# Fitting a nanobody to a helical face of hemerythrin

A surface built from alanines, a few larger nonpolar side chains and scattered polar groups poses an awkward chemical problem: a binder must cover the hydrocarbon closely without stranding polar atoms away from water. That was the situation on this mostly helical face of hemerythrin from Magelona berkeleyi.

Target sequence: MPSYKCPEPYVWDCSFRTFYQQIDEDHKGLFLATFTVAAFPFSKSALKNLNAVMIQHFVNEENIMKRAEYVGFPEHKKIHDEFLAKLAGFSCPVGQGDIDFAKQWLVDHVKNIDFKYKRQL

Starting nanobody (VHH, 126 residues): EVQLVESGGGLVQAGDSLRLSCTASGRTSGILLMAWFRQAPGKEREFVSVILPVLGVTDYADSVRGRFSISADSAKNTVYLQMNSLKPEDTAVYYCAVSKALYSGGVRRREHYSHWGQGTQVTVSS

Numbering runs sequentially along each chain, not by an antibody scheme. At the start, the binder's CDR2 lay against target T36, F40 and N49, while CDR3 reached target E8, P9, Y10 and F35.

Nothing was measured in a lab; the structures were predicted, and each effect was judged from the computed interface. A script chose the substitutions, and each mutant was built on and compared with the running best.

## V to F at position 50

Changing V to F at position 50 in CDR2 gave a large predicted loss. The valine had rested against target F40, whereas the mutant could not be placed reliably. The larger ring probably lacked room there.

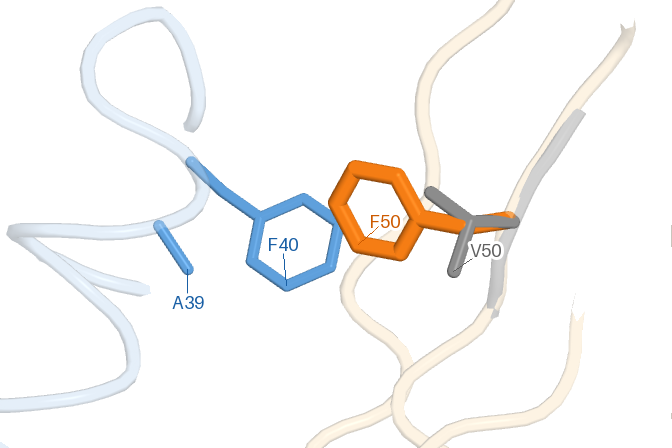
V to F at position 50, overlaid on the earlier pose, with the old side chain gray, the new one orange and target A39 and F40 blue. These views use one predicted model apiece and draw its polar contacts as dashes; only those that persist from model to model count as bonds in the text.

## S to W at position 104

The calculation favored S to W at position 104 in CDR3, making this mutant the running best. Serine's hydrogen bonds to target E8 gave way to tryptophan packing against target A38 and Q96.

The binder also moved, losing the backbone hydrogen bond between its L102 and target Y10 and gaining one from its T58 backbone to target S43. The benefit may have come from the broad indole surface, the new pose or both.

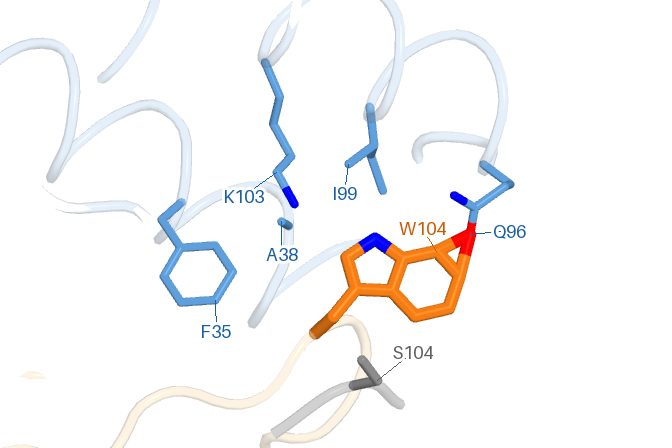
S to W at position 104, with the old binder overlaid on the new pose, near target F35, A38, Q96, I99 and K103.

## L to F at position 55, K to N at position 100

Pairing L to F at position 55 with K to N at position 100 was predicted to boost binding, and both were kept. In CDR2, leucine had touched target L32 and T36, while phenylalanine reached target L32, A33 and N49. Position 100 in CDR3 had no persistent target contact before or after. The ring's wider reach is a plausible explanation, but neither substitution was tested alone.

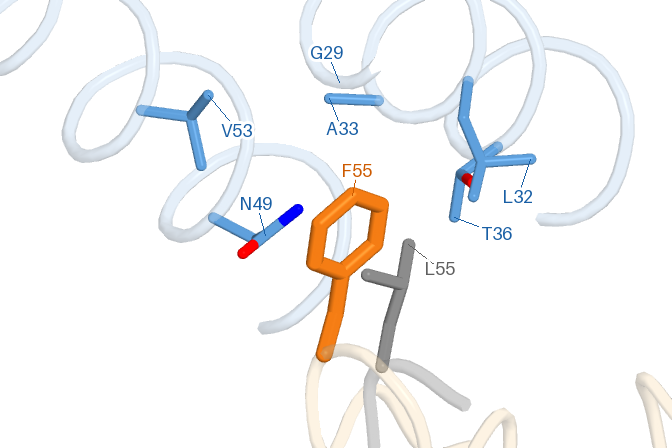
L to F at position 55, beside target L32, A33, T36 and N49.

## W to D at position 104

W to D at position 104 produced a predicted gain and was carried forward. Tryptophan had by then been lying against target F35, A38, Q96 and I99. Aspartate traded that packing for a salt bridge with target K103, suggesting that a complementary charge served this CDR3 position better than bulk in this pose.

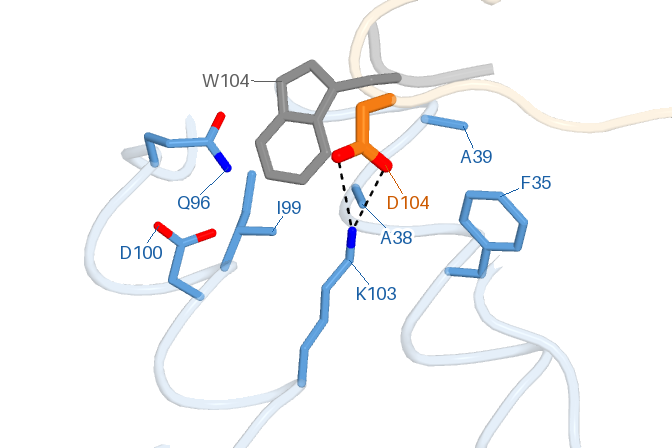
W to D at position 104, among target F35, A38, Q96, I99 and K103.

## V to T at position 107

V to T at position 107 in CDR3 was disfavored by the calculation and dropped. Threonine kept valine's contacts with target A39 and F40 and even added a hydrogen bond to the A39 backbone. That bond may not have repaid the cost of taking a hydroxyl out of water.

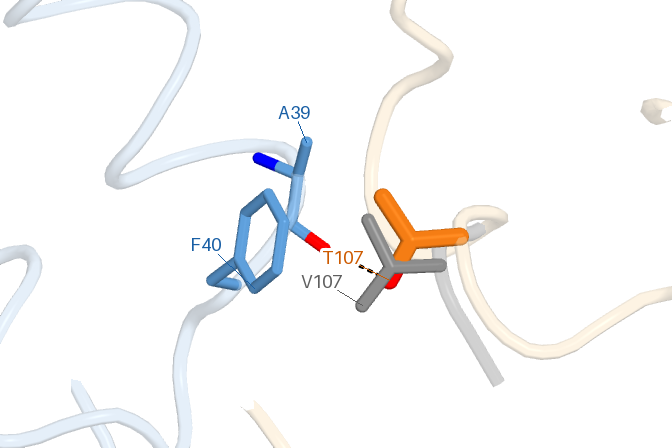
V to T at position 107, next to target A39 and F40.

## L to F at position 102

A large predicted loss followed L to F at position 102 in CDR3. Leucine had sat against target F35 and A39, while phenylalanine met target L32 and F35 in an altered pose. Some contacts appeared elsewhere, but binder F55 left target A33, and binder V57 left target T36 and S45. The ring may have pushed the loops into a poorer fit, and leucine stayed.

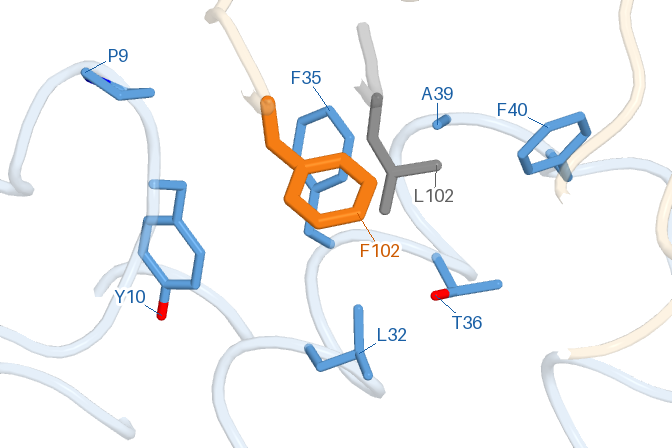
L to F at position 102, near target P9, L32, F35 and A39.

## L to F at position 102, V to T at position 107

Combining L to F at position 102 with V to T at position 107 was strongly disfavored. The original side chains had together covered target F35, A39 and F40, but the mutant yielded no dependable complex. Each substitution had been unfavorable alone, and neither rescued the other.

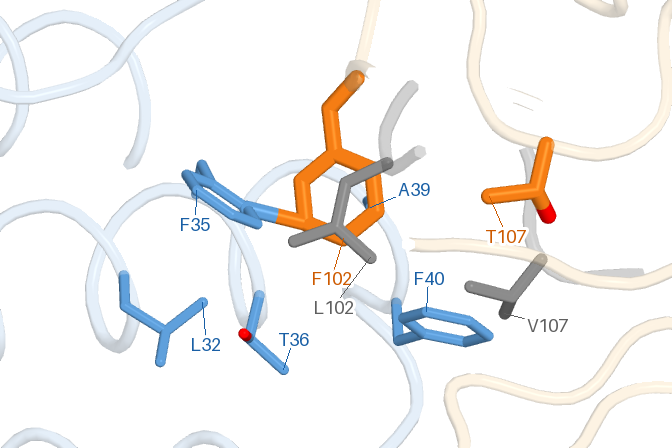
L to F at position 102 and V to T at position 107, with target L32, F35, A39 and F40.

## L to F at position 52, D to L at position 104

L to F at position 52 with D to L at position 104 was predicted to diminish binding sharply. Binder L52 in CDR2 had contacted target T36 and F40, and binder D104 had paired with target K103. The mutant's placement was too uncertain to interpret, so crowding at 52, the lost charge at 104 or both could have been responsible.

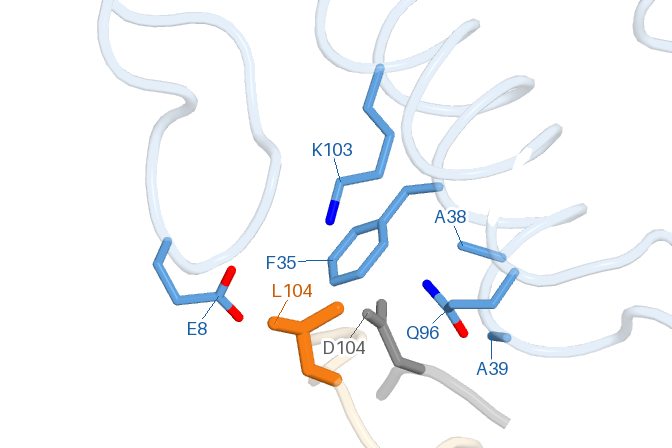
D to L at position 104, near target E8, F35, A38, Q96 and K103.

## L to I at position 33

The calculation was essentially indifferent to L to I at position 33 in CDR1, so leucine was retained. Both isomers leaned on target F40, a contact that apparently tolerated different branching.

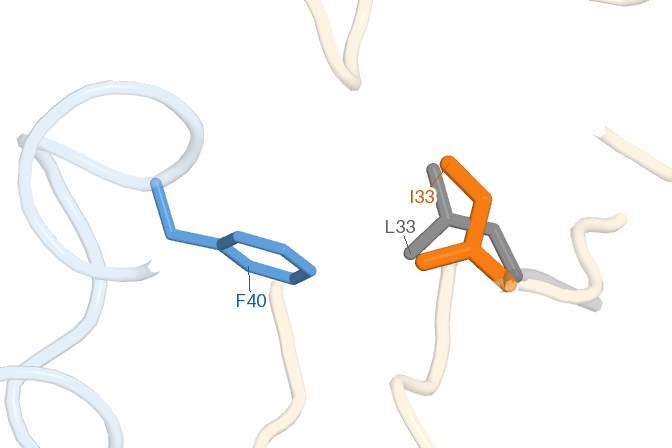
L to I at position 33, beside target F40.

## L to F at position 102, Y to R at position 103

The mutant carrying L to F at position 102 and Y to R at position 103 showed a large predicted loss. Phenylalanine kept leucine's contacts with target F35 and A39 and added target L32, while arginine, like tyrosine before it, only grazed the target.

Binder D104 ended up near the like charge of target E8, which may have hurt. Since phenylalanine at 102 had caused a large loss alone, the arginine's contribution remained unclear.

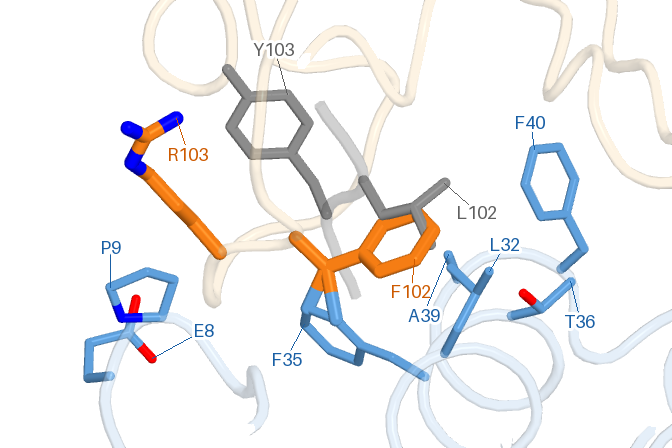
L to F at position 102 and Y to R at position 103, with target E8, L32, F35 and A39.

## F to T at position 55, Y to L at position 103

F to T at position 55 plus Y to L at position 103 was heavily disfavored. Where phenylalanine had spanned target L32, A33 and N49, threonine reached only L32. Position 103 stayed marginal to the interface. Reduced nonpolar coverage at 55 seems the likelier cause, although it was not isolated.

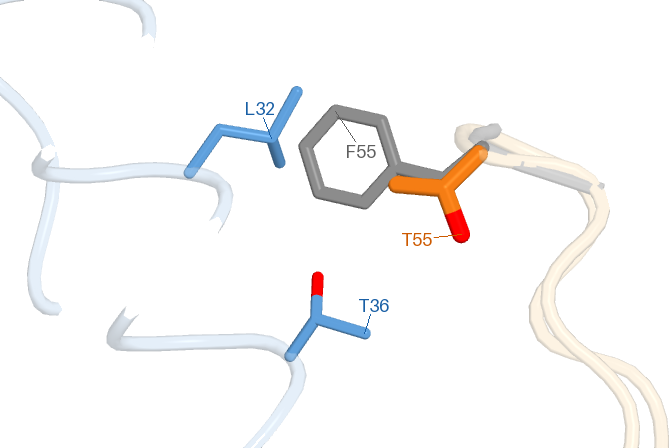
F to T at position 55, with the old binder overlaid on the new pose, near target L32 and T36.

## L to Y at position 52, G to D at position 106

Predicted binding fell steeply with L to Y at position 52 and G to D at position 106. Leucine had lain against target T36 and F40, and the CDR3 glycine had just brushed target A39. No trustworthy pose emerged for the mutant. An aromatic ring at 52 may again have fitted poorly, but replacing glycine could also have strained the loop.

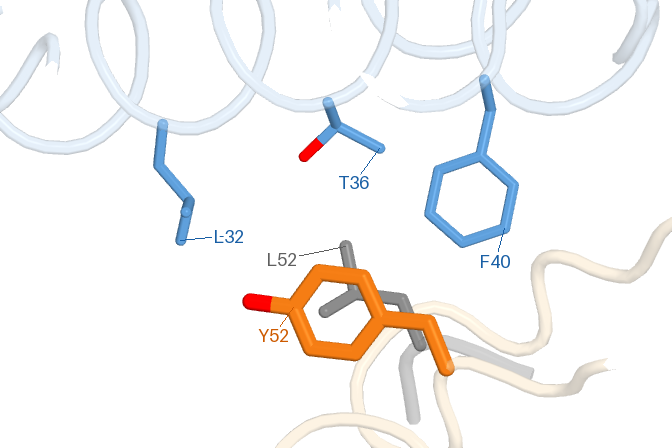
L to Y at position 52, near target L32, T36 and F40.

## L to D at position 52

On its own, L to D at position 52 brought a large predicted loss, leaving the running best unchanged. Aspartate still touched target T36 and F40 and added a hydrogen bond to T36. The binder shifted, gaining CDR1 contacts with target V11 and F35 and losing CDR2 contacts with target S43, S45 and N49. Holding a carboxylate against the F40 ring probably cost more than the hydrogen bond returned.

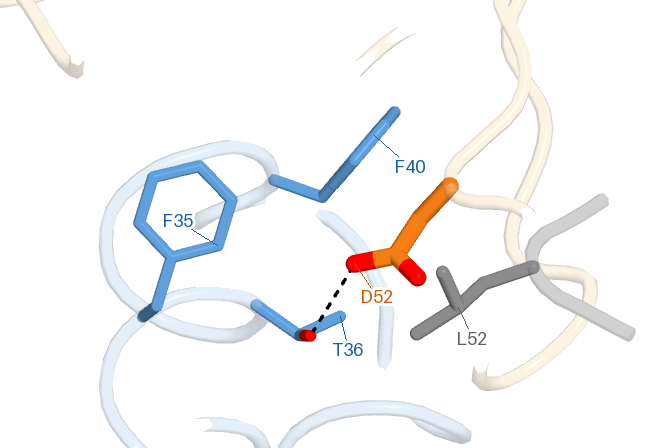
L to D at position 52, beside target F35, T36 and F40.

## L to Q at position 52, F to I at position 55, L to D at position 102

Together, L to Q at position 52, F to I at position 55 and L to D at position 102 were favored, giving a new running best. Position 52 moved from target T36 and F40 to target L32 and T36. Isoleucine at 55 kept target L32, A33 and N49 and added T36. Position 102 left target F35 and A39 for target P9.

In the shifted pose, the binder's own L32 in CDR1 settled onto target P9, V11 and F35. CDR2 lost the same contacts as with aspartate at 52, so those losses alone did not explain that mutant's result. Uncharged glutamine may be easier to bury, but the gain cannot be assigned to any single substitution.

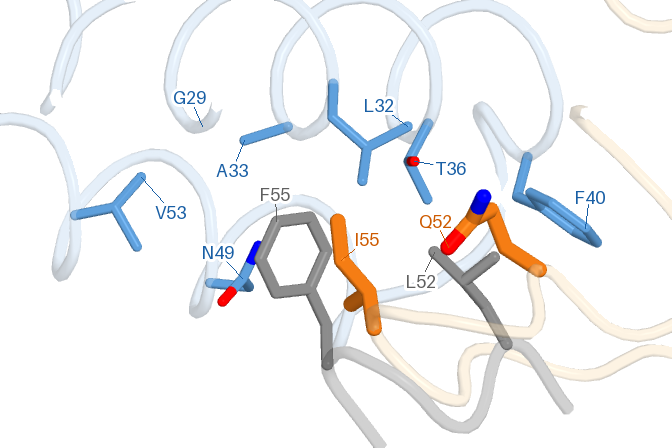
F to I at position 55 and L to Q at position 52, with target L32, A33, T36, F40 and N49.

## V to A at position 50, V to I at position 54

V to A at position 50 with V to I at position 54 left predicted binding about level and was not adopted. These CDR2 positions kept their respective partners, target F40 and L32. Binder D104 gained packing and a hydrogen bond with target Q96 but approached the negative target D100, effects that may have offset each other.

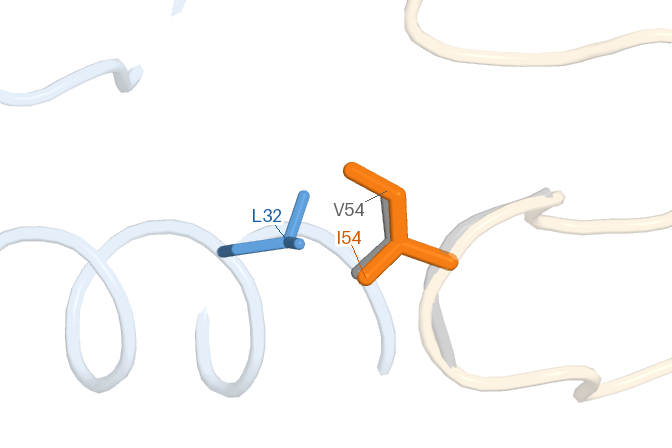
V to I at position 54, next to target L32.

## V to S at position 50, G to K at position 105

The calculation strongly disfavored V to S at position 50 with G to K at position 105. Valine had touched target F40, while the CDR3 glycine had no lasting target partner. The mutant could not be positioned with confidence. A hydroxyl beside F40 or lost glycine flexibility could each explain the result.

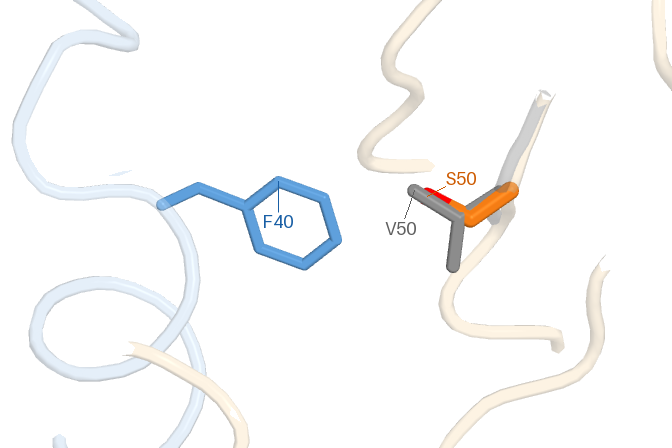
V to S at position 50, overlaid on the earlier pose, beside target F40.

## The resulting design: Q52, I55, N100, D102 and D104

The best design overall was the mutant that introduced Q52, I55 and D102, with N100 and D104 inherited from earlier steps. It represented a large predicted gain over the start, and its interface was modelled with confidence.

Final sequence: EVQLVESGGGLVQAGDSLRLSCTASGRTSGILLMAWFRQAPGKEREFVSVIQPVIGVTDYADSVRGRFSISADSAKNTVYLQMNSLKPEDTAVYYCAVSNADYDGGVRRREHYSHWGQGTQVTVSS

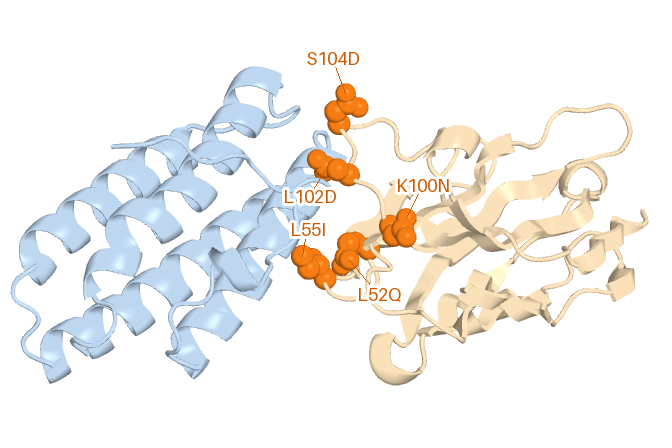
The final complex, with the target pale blue, the binder pale orange and side chains that differ from the start as orange spheres.

## What this target wants from a binder

The predictions favored a largely aliphatic collar around target F40, formed by binder L33, V50, V57 and V107, with D59 alongside. Binder L32 and L33 covered target F35, while binder Q52, V54 and I55 gathered around target L32. Position 55 did best with a substantial hydrophobic side chain, phenylalanine or isoleucine.

Polar residues were favored in particular settings. Glutamine at 52 and aspartate at 102 were supported only as a set with isoleucine at 55. Aspartate at 104 was favored when it paired with target K103, although that salt bridge was not among the final contacts.

The predictions argued against phenylalanine at 50 or 102, aspartate at 52 and threonine at 107, each tested alone. Aromatics at 52, serine at 50, threonine at 55 and charged replacements for the glycines at 105 and 106 appeared only in disfavored combinations, so the case for avoiding them is less certain.